# Designing an antibody Fv against a staphylococcal YlxQ family protein

The target is a YlxQ family RNA-binding protein from Staphylococcus, and the sequence used may be one domain of it.

Target sequence: MKQPLLNFLGLAMRAGKVKSGESVILTEIKKQRLYLVLIASDASENTIKTLTNKCKSYHIPYRLISNRYELGEAVGKEARVNIGITDQGFAKKLISMIDE

The binder is an antibody Fv with heavy (HC) and light (LC) variable domains.

Starting design: VH: QVQLTESGPGLVAPSQSLSITCTVSGFSLTEWHVHWVRQPPGKGLEWLVVIEFDGGEYYNSALKSRLSISKDNSKSQVFLKMNSLQTDDTAMYYCARGHTMAYWGQGTTLTVSS VL: DIELTQSPATLSVTPGDSVSLSCRASQSVKNFLHWYQQKSHESPRLLIKYADRLNSGIPSRFSGSGSGTDFTLSINSVETEDFGMYFCQQRVNGPATFGGGTKLEIK

Here is the predicted structure of the unmutated complex.
């Protein structure tokens, strides 16, 4: 994963615009409080299926990227399998950087 | 500021046990993995063991029967024990933080000699 | 455990030369391959993480490439401070392992 993307995700974290944890993310998806869900590409098949199906059902964009350790690093932790973006502006920029 | 510091006995006799401590600061052991790595004089790096933030433990398969790892989260300490020491266990012993081992201690020397 | 084989064992160069160091894994490690530099009497220093990402504070003359089983560390225009040992390390699953190292020395 490219360093500018990791740096921008870190900025979203410091701005208070991210959430993580599978149960938290699933709840926030159902409540339409997320504008993007990032899923570590090394997550288990069950985790990927659960999150992507829920995102599809609630029309929330998602991207499979990186791995749990790089995502964790970006938000100051050892590992993160899922990250939800709670701000539309940050989400649009992140999608643009990922899809480049 | 992230810091790791190793401390140990320096010199031990063959057949004895090693006990060395990694004292950490600037981060929590409930949030980060810590690894032990050794380096015999003039030789390469040999990975020994990791204790993961959630308590998982993984060992170098060749040394597993002689190694154990534990930690005290409240004291910010990780403990390495190695049994049945021989002279070829003489090495610099390091602890390092995280999956990428981006932070290392300065190491502590163990000499196994009669 | 997964074996990492580094080659060459020793590389003798003149400052200003560009070099490539090889690390090969006995089975796929995906991109969970990291490179370290170690100078005499110092702890190892992380250079490259996840095969191709430069660690913070590392000069841009260092770069990494590869995935799966074949990995390369490249140094573009070697400087005098670059001489020392270079190790690769993997942790794709369970136990980690280090390669045997490549010594970069002045010709």
């Amino acid at each position: 994963m490219k360093q500018p993307l990791l740096n921008f995700l870190g900025l979203a974290m410091r701005a208070g615009k991210v959430k993580s944890g599978e149960s938290v993310i699933l709840t926030e998806i159902k409540k339409q409080r997320l504008y993007l869900v990032l899923i570590a590409s090394d997550a288990s098949e069950n985790t990927i299926k659960t999150l992507t199906n829920k995102c599809k059902s609630y029309h929330i964009p998602y991207r499979l990227i990186s791995n749990r350790y790089e995502l964790g690093e970006a938000v100051g932790k050892e590992a993160r399998v899922n990250i939800g973006i709670t701000d539309q502006g940050f989400a649009k920029k992140l999608i643009s950087m990922i899809d480049e | 500021q992230v810091q790791l510091t190793e401390s140990g006995p320096g010199l031990v006799a063959p057949s004895q046990s090693l006990s060395i401590t990694c004292t950490v600061s600037g981060f929590s052991l409930t949030e980060w993995h810590v690894h032990w790595v050794r380096q015999p004089p003039g030789k390469g790096l040999e990975w020994l063991v990791v204790i993961e933030f959630d308590g998982g433990e993984y060992y170098n398969s060749a040394l597993k029967s002689r190694l154990s790892i534990s930690k005290d989260n409240s004291k910010s300490q990780v403990f390495l024990k190695m049994n049945s020491l021989q002279t070829d266990d003489t090495a610099m012993y390091y602890c390092a933080r995280g999956h990428t081992m981006a932070y290392w201690g300065q190491g502590t020397t163990l000499t196994v000699s009669s | 455990d997964i074996e990492l084989t580094q080659s060459p064992a020793t590389l003798s160069v003149t400052p200003g030369d560009s070099v490539s160091l090889s690390c090969r894994a006995s089975q796929s490690v995906k991109n969970f391959l990291h490179w370290y530099q170690q100078k005499s009497h110092e702890s190892p220093r992380l250079l490259i993480k996840y095969a191709d990402r430069l660690n913070s504070g590392i000069p841009s003359r260092f770069s990494g490439s590869g995935s799966g089983t074949d990995f390369t560390l490249s140094i573009n225009s070697v400087e005098t401070e670059d001489f020392g040992m270079y190790f690769c390390q993997q942790r794709v699953n369970g136990p980690a392992t280090f390669g045997g190292g490549t010594k970069l020395e002045i010709k």

The site combines target helix residues Lys2, Gln3, Leu6, Tyr69, Glu70 and Glu73 with loop residues Asn67 and Gly76 through Ala79. The HC mostly faces the loop around Lys77 and Glu78, and the LC mostly faces the helices.

Numbering is sequential along each chain, and residues without an HC or LC label belong to the target. All structures and binding effects here are computed, not measured. Each candidate is built on the running best and compared with it.

## Candidate 1: HC 98 and LC 53

The edits are HC glycine 98 to aspartate and LC arginine 53 to asparagine. Together they are predicted to decrease affinity, so the starting design remains the running best.

In CDR-L2, LC Arg53 forms salt bridges with Glu70 and Glu73 and hydrogen bonds to Gln3 and the Met1 backbone. The short, neutral asparagine keeps only the Gln3 bond. HC Asp98, in CDR-H3, brings negative charge near Glu78 while hardly contacting it. Either edit could be responsible.

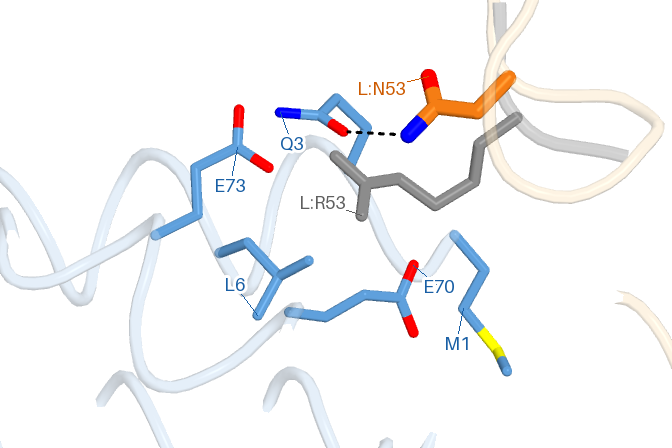
LC arginine 53 to asparagine near Met1, Gln3, Glu70 and Glu73, with the old side chain gray, the new one orange and target residues blue. Dashes in these pictures mark polar contacts in a single prediction; the text counts only contacts that most of the models share.

## Candidate 2: LC 91

Changing LC arginine 91 to asparagine likely favors complex formation in the model, and this candidate becomes the running best.

The CDR-L3 arginine only grazes Tyr69, and asparagine makes no lasting contact. Elsewhere, HC His33 gains a hydrogen bond to Glu78, while LC Phe32 loses its packing against Asp42 and LC Tyr50 against Tyr69. The benefit may be indirect, with a smaller side chain letting nearby loops settle differently.

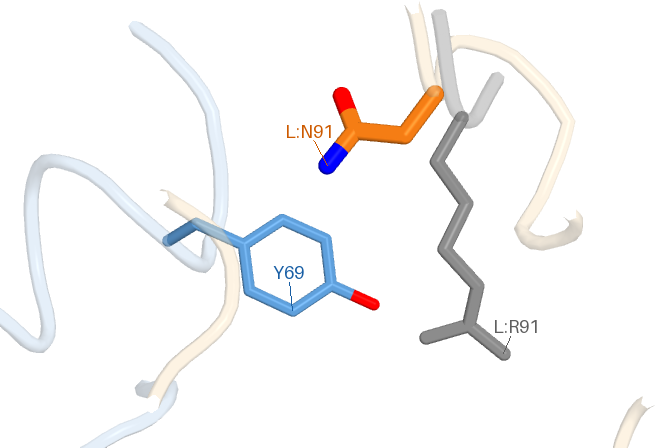
LC arginine 91 to asparagine, with Tyr69.

## Candidate 3: HC 33 and 53, LC 32 and 92

The edits are HC histidine 33 to asparagine, HC phenylalanine 53 to tyrosine, LC phenylalanine 32 to leucine and LC valine 92 to lysine. Predicted outcome: a more stable complex. All four carry forward.

HC Asn33 (CDR-H1) preserves the hydrogen bonding and packing with Glu78, and HC Tyr53 (CDR-H2) still lies against that residue. LC Leu32 (CDR-L1) rests on Tyr69, whereas phenylalanine rested on Asn67, and LC Tyr50 regains Tyr69. LC 92 has no stable contact before or after. Better coverage of the Tyr69 ring may help, though no edit is isolated.

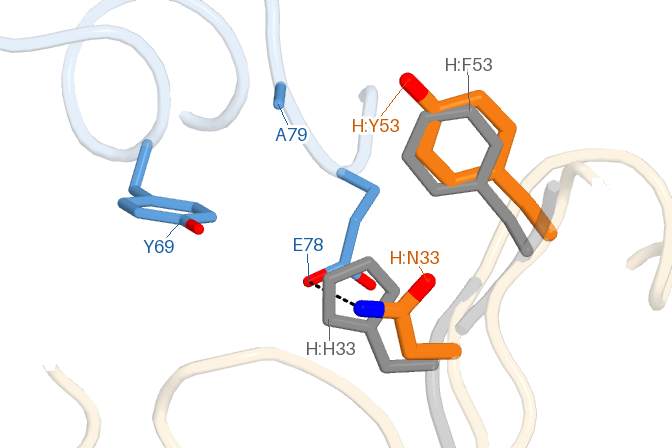
HC histidine 33 to asparagine and HC phenylalanine 53 to tyrosine, with Tyr69, Glu78 and Ala79.

## Candidate 4: HC 99, LC 32, 49 and 53

The edits are HC histidine 99 to tyrosine, LC leucine 32 to histidine, LC lysine 49 to arginine and LC arginine 53 to glycine. Computed affinity falls sharply, and the running best stands.

The binder shifts on the target. Glycine gives up the LC 53 contacts with Gln3, Glu70 and Glu73, and both LC 32 and LC Tyr50 come off Tyr69. HC Tyr99 keeps the histidine's contacts. Framework residue LC Arg49 retains the Glu73 salt bridge and reaches Gln3, evidently without compensating.

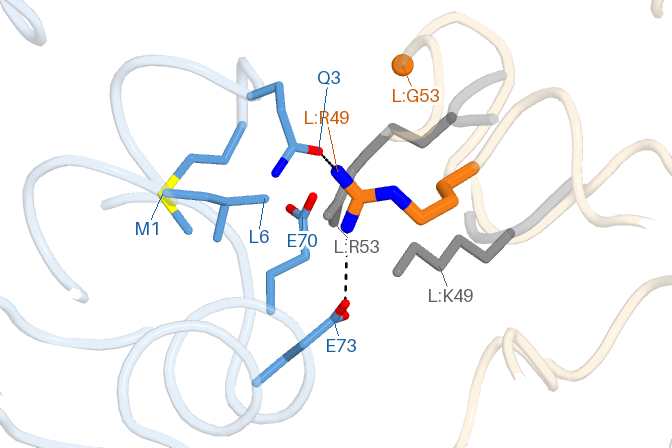
LC arginine 53 to glycine and LC lysine 49 to arginine, with Gln3, Glu70 and Glu73.

## Candidate 5: HC 31, 53 and 98, LC 49

Combining HC glutamate 31 to arginine, HC tyrosine 53 to arginine, HC glycine 98 to tyrosine and LC lysine 49 to arginine is predicted to strongly disfavor complex formation. None is kept.

No reliable binding arrangement emerges, so the new contacts are unknown. HC Glu31 normally pairs with Lys77, and an arginine there would be expected to repel it. A ring at HC 98 may also crowd the interface near Glu78.

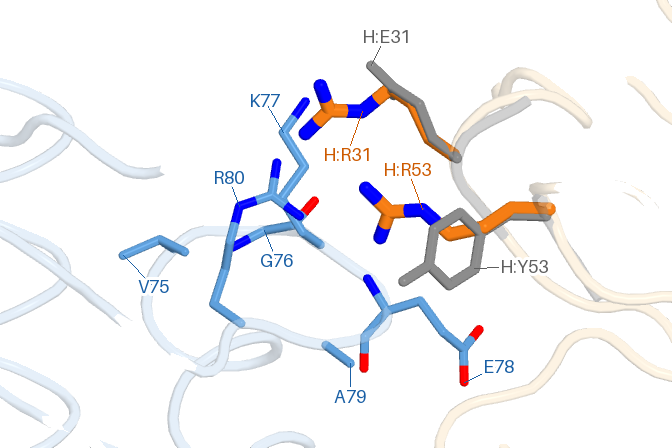
HC tyrosine 53 to arginine and HC glutamate 31 to arginine, laid onto the earlier pose near Lys77, Glu78 and Arg80.

## Candidate 6: HC 98 and LC 53

The edits are HC glycine 98 to serine and LC arginine 53 to serine. Modelled outcome: a less stable complex, so both are dropped.

LC Ser53 hydrogen bonds to Lys2 but loses Gln3, Glu70 and Glu73. HC Ser98 only brushes Glu78, as glycine does. The lost charge pairing is the most visible explanation, although the serine at HC 98 may contribute.

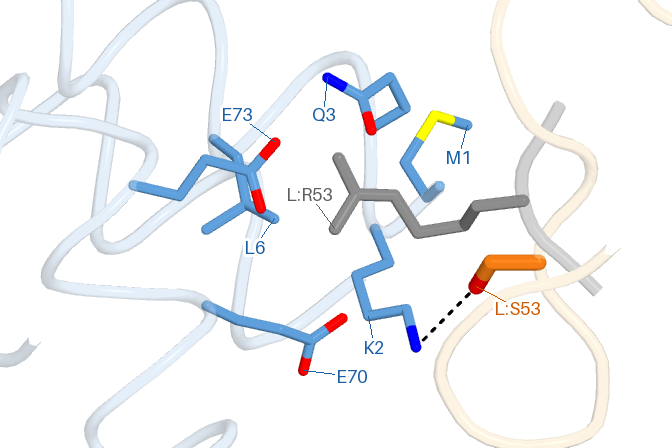
LC arginine 53 to serine, with Lys2, Gln3, Glu70 and Glu73.

## Candidate 7: HC 99, LC 31, 50 and 53

The edits are HC histidine 99 to leucine, LC asparagine 31 to lysine, LC tyrosine 50 to arginine and LC arginine 53 to methionine. Predicted affinity drops steeply, and the running best is retained.

The model cannot place this binder with confidence. The edits remove the HC 99 and LC 50 rings that sit against Tyr69, along with the charge at LC 53. New positive charges at LC 31 and LC 50, both previously near Glu70, apparently cannot make up for this.

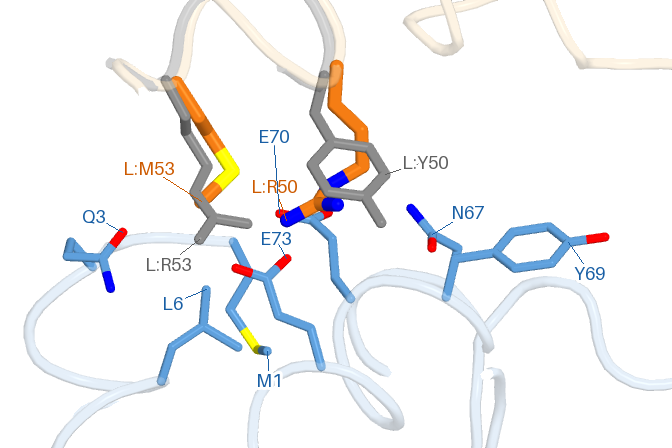
LC tyrosine 50 to arginine and LC arginine 53 to methionine, laid onto the earlier pose near Tyr69, Glu70 and Glu73.

## Candidate 8: HC 98 and LC 53

Pairing HC glycine 98 to phenylalanine with LC arginine 53 to tyrosine likely disfavors complex formation by a wide computed margin. Neither edit is kept.

Again there is no dependable pose. Tyrosine cannot form salt bridges with Glu70 and Glu73, and phenylalanine may not fit where glycine sits beside Glu78. The two effects cannot be separated.

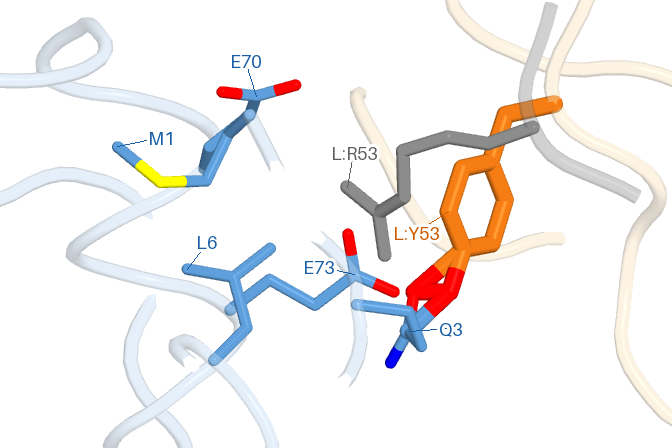
LC arginine 53 to tyrosine, with Gln3, Glu70 and Glu73.

## Candidate 9: HC 99

Predicted outcome of HC histidine 99 to methionine: a much less stable complex. Histidine stays.

Like histidine, methionine lies against Tyr69 and hydrogen bonds to Glu78 through its own backbone. HC Glu31 and HC Trp32 even gain contacts with the target loop, so the contacts do not explain the loss. The compact, polar imidazole may fit in a way that methionine, and perhaps the earlier tyrosine and leucine, cannot.

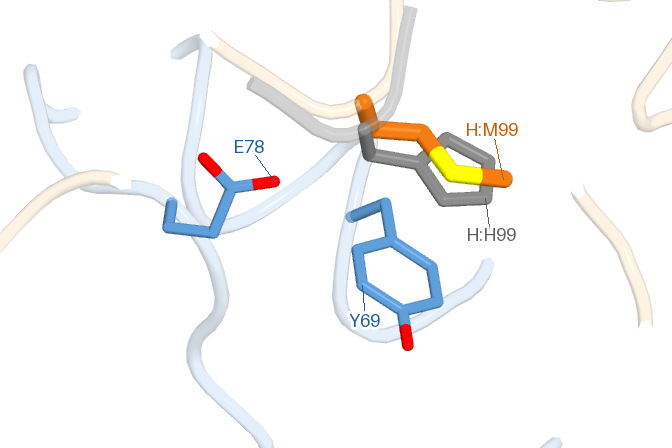
HC histidine 99 to methionine, with Tyr69 and Glu78.

## Candidate 10: HC 53

Within the binder, changing HC tyrosine 53 to arginine decreases predicted affinity. Tyrosine stays.

Arginine still packs against Glu78 and adds a hydrogen bond to the Ala79 backbone, but it brings its charge close to Arg80. Repulsion, or the loss of a flat ring, may outweigh the new bond.

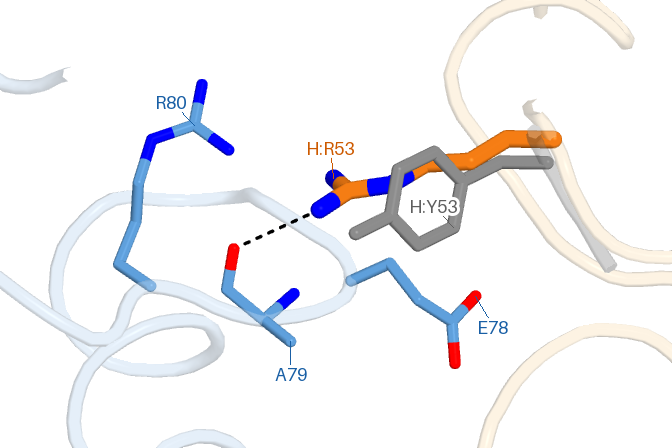
HC tyrosine 53 to arginine, with Glu78, Ala79 and Arg80.

## Candidate 11: HC 53 and 98, LC 32 and 49

The edits are HC tyrosine 53 to asparagine, HC glycine 98 to serine, LC leucine 32 to tyrosine and LC lysine 49 to arginine. The set is expected to strongly disfavor complex formation and is discarded.

HC Ser98 gains a hydrogen bond to Glu78, and LC Tyr32 bonds to Asp42 while staying on Tyr69. However, HC Asn53 lets go of Glu78. LC Arg49 holds Glu73, but LC Arg53 loses its salt bridge there. The added hydrogen bonds seem a poor trade for these losses.

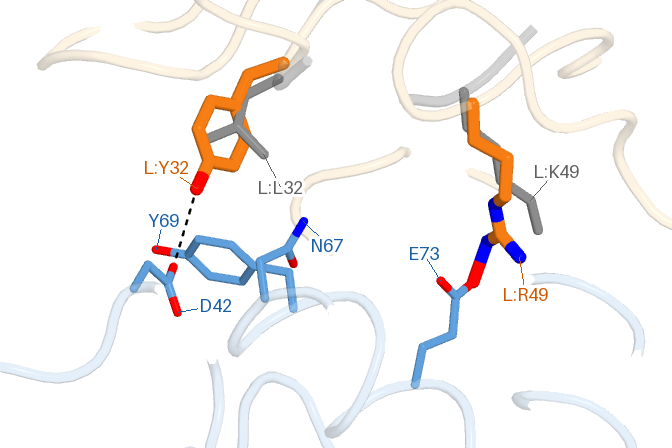
LC leucine 32 to tyrosine and LC lysine 49 to arginine, with Asp42, Asn67, Tyr69 and Glu73.

## Candidate 12: LC 52

Computed outcome of LC aspartate 52 to threonine: an essentially unchanged complex. The running best stands.

Neither side chain makes a lasting target contact from this CDR-L2 position, which probably explains why removing the charge matters so little.

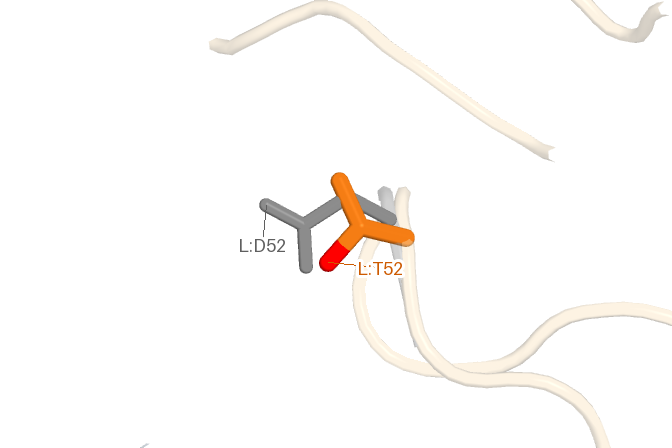
LC aspartate 52 to threonine, with no target residue close enough to draw.

## Candidate 13: LC 32 and 53

The edits are LC leucine 32 to tryptophan and LC arginine 53 to methionine. They greatly decrease modelled affinity and are not kept.

Methionine packs against Lys2 and Glu70 but supplies neither the salt bridges nor the Gln3 hydrogen bond, suggesting that length alone cannot replace arginine. LC Trp32 stays on Tyr69, while LC Tyr50 loses it, possibly displaced by the larger ring.

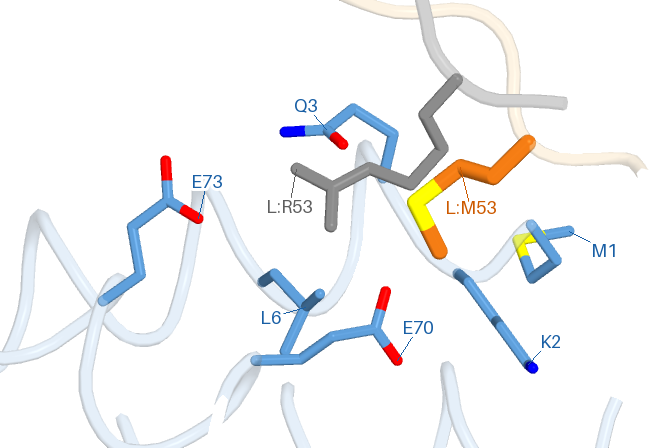
LC arginine 53 to methionine, with Lys2, Gln3, Glu70 and Glu73.

## Candidate 14: LC 49 and 53

Together, LC lysine 49 to histidine and LC arginine 53 to aspartate are predicted to heavily disfavor complex formation. The running best is unchanged.

LC His49 loses Glu73, LC Asp53 puts a negative charge beside Glu70, and the binder moves. An acidic patch that met two positive side chains now faces a like charge, a plausible cause of the drop.

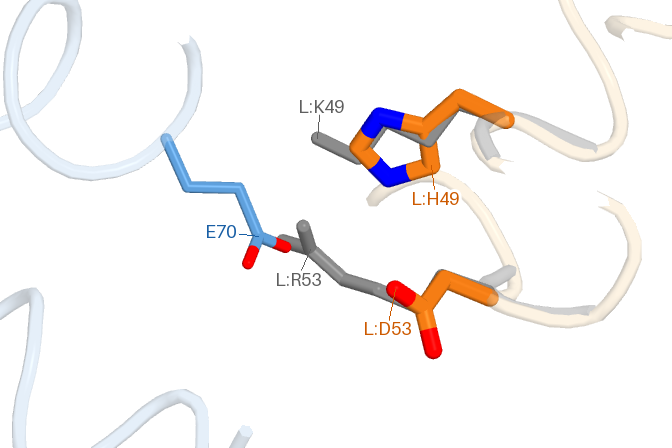
LC arginine 53 to aspartate and LC lysine 49 to histidine near Glu70, with the old binder laid onto the new pose.

## Candidate 15: HC 54 and 100

The edits are HC aspartate 54 to lysine and HC threonine 100 to serine. Predicted outcome: a more stable complex, making this the running best.

HC 54 (CDR-H2) has no persistent contact either way, and HC Ser100 (CDR-H3) just reaches Glu73. HC Glu31 adds packing against Lys77 and a backbone-to-backbone hydrogen bond with Glu78. Those additions also appear in several discarded candidates, so they do not explain the gain by themselves.

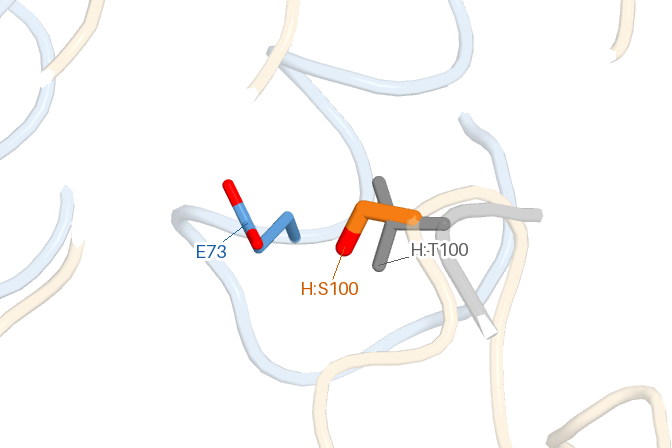
HC threonine 100 to serine, with Glu73.

## Candidate 16: HC 100, LC 52, 91 and 92

The edits are HC serine 100 to threonine, LC aspartate 52 to serine, LC asparagine 91 to aspartate and LC lysine 92 to valine. Predicted affinity decreases greatly, and none is adopted.

HC 100 loses its faint touch on Glu73, LC Asp91 and LC Val92 skim Tyr69, and LC 52 stays out of contact. These small differences hardly account for the result. The more negative CDR-L3 may suit this acidic surface poorly.

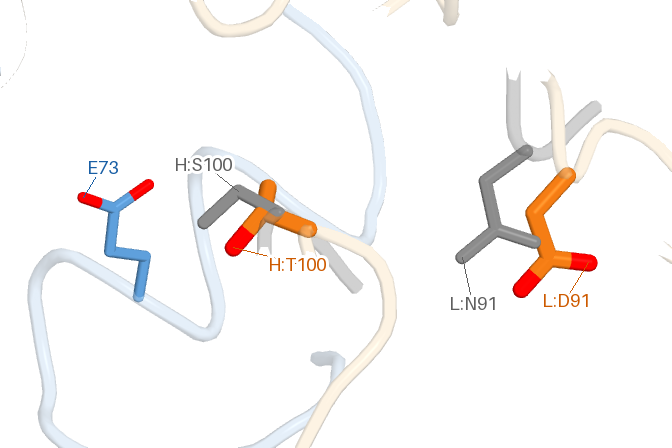
HC serine 100 to threonine and LC asparagine 91 to aspartate, with Glu73.

## Candidate 17: LC 31

Changing LC asparagine 31 to tyrosine likely disfavors complex formation in the model. Asparagine stays.

In the running best, this CDR-L1 asparagine hydrogen bonds to Asn67 and Glu70. Tyrosine instead packs against Asn67 and bonds to Asp42, while LC Arg53 loses its Gln3 bond and Glu73 salt bridge. The larger side chain seems to disturb the neighboring polar network.

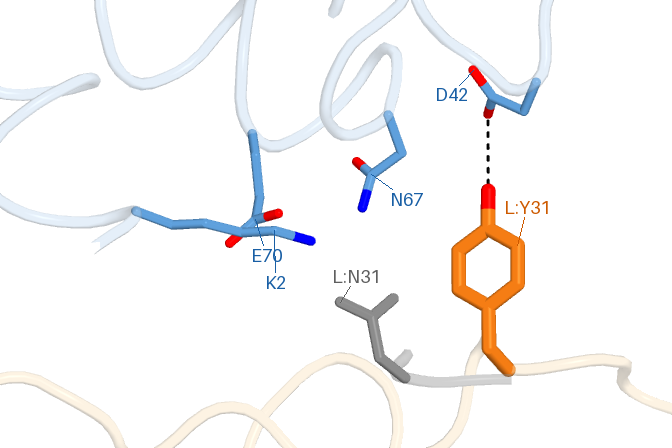
LC asparagine 31 to tyrosine, with Lys2, Asp42, Asn67 and Glu70.

## Candidate 18: LC 52

Computed outcome of LC aspartate 52 to threonine, now on the updated running best: the complex is about as stable as before. The edit is not adopted.

Both residues again lack a stable target contact, consistent with a position that tolerates this swap.

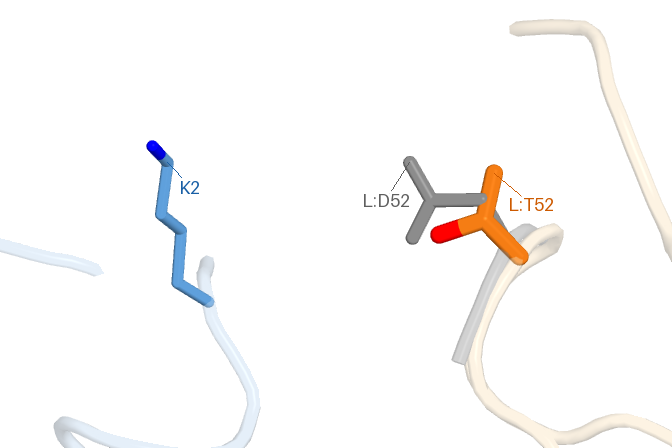
LC aspartate 52 to threonine, with Lys2.

## The resulting design

Candidate 15 is the overall best, with a confidently modelled interface and far better predicted binding than the start. It carries HC Asn33, Tyr53, Lys54 and Ser100, and LC Leu32, Asn91 and Lys92.

Final sequence: VH: QVQLTESGPGLVAPSQSLSITCTVSGFSLTEWNVHWVRQPPGKGLEWLVVIEYKGGEYYNSALKSRLSISKDNSKSQVFLKMNSLQTDDTAMYYCARGHSMAYWGQGTTLTVSS VL: DIELTQSPATLSVTPGDSVSLSCRASQSVKNLLHWYQQKSHESPRLLIKYADRLNSGIPSRFSGSGSGTDFTLSINSVETEDFGMYFCQQNKNGPATFGGGTKLEIK

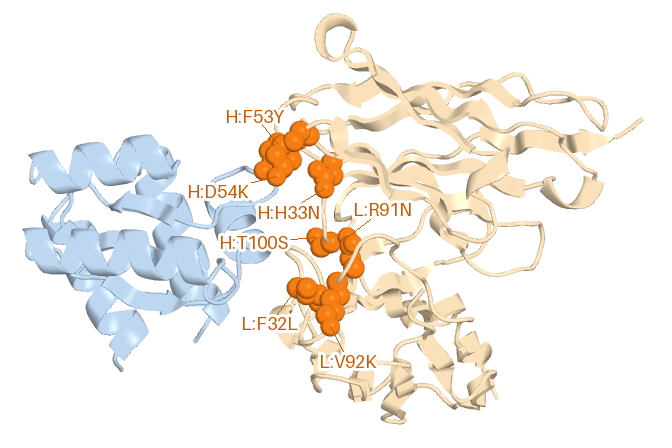
The whole final complex, with the target pale blue, the binder pale orange and side chains that differ from the start as orange spheres.

## What the target wants

At Glu70 and Glu73, the predictions favor positive charge. LC Arg53 pairs with both and also contacts Gln3 and Leu6, while LC Lys49 pairs with Glu73. Every candidate replacing either fares worse, though always alongside other edits. The small polar LC Asn31 suits Asn67 and Glu70.

Around Tyr69, they favor close packing from HC His99, LC Leu32 and LC Tyr50, with histidine strongly preferred over methionine at HC 99. At nearby LC 91, neutral asparagine is preferred over arginine.

Along the target loop, they favor acidic HC Glu31 opposite Lys77, HC Trp32 against Gly76 through Glu78, hydrogen bonding from HC Asn33 to Glu78, and an aromatic ring at HC 53.

The predictions argue against positive charge near Lys77 or Arg80, negative charge facing Glu70, and bulk at LC 31. They also favor leaving HC Gly98 alone, although it is never edited in isolation. Extra hydrogen bonds are not expected to help when they cost established salt bridges or packing.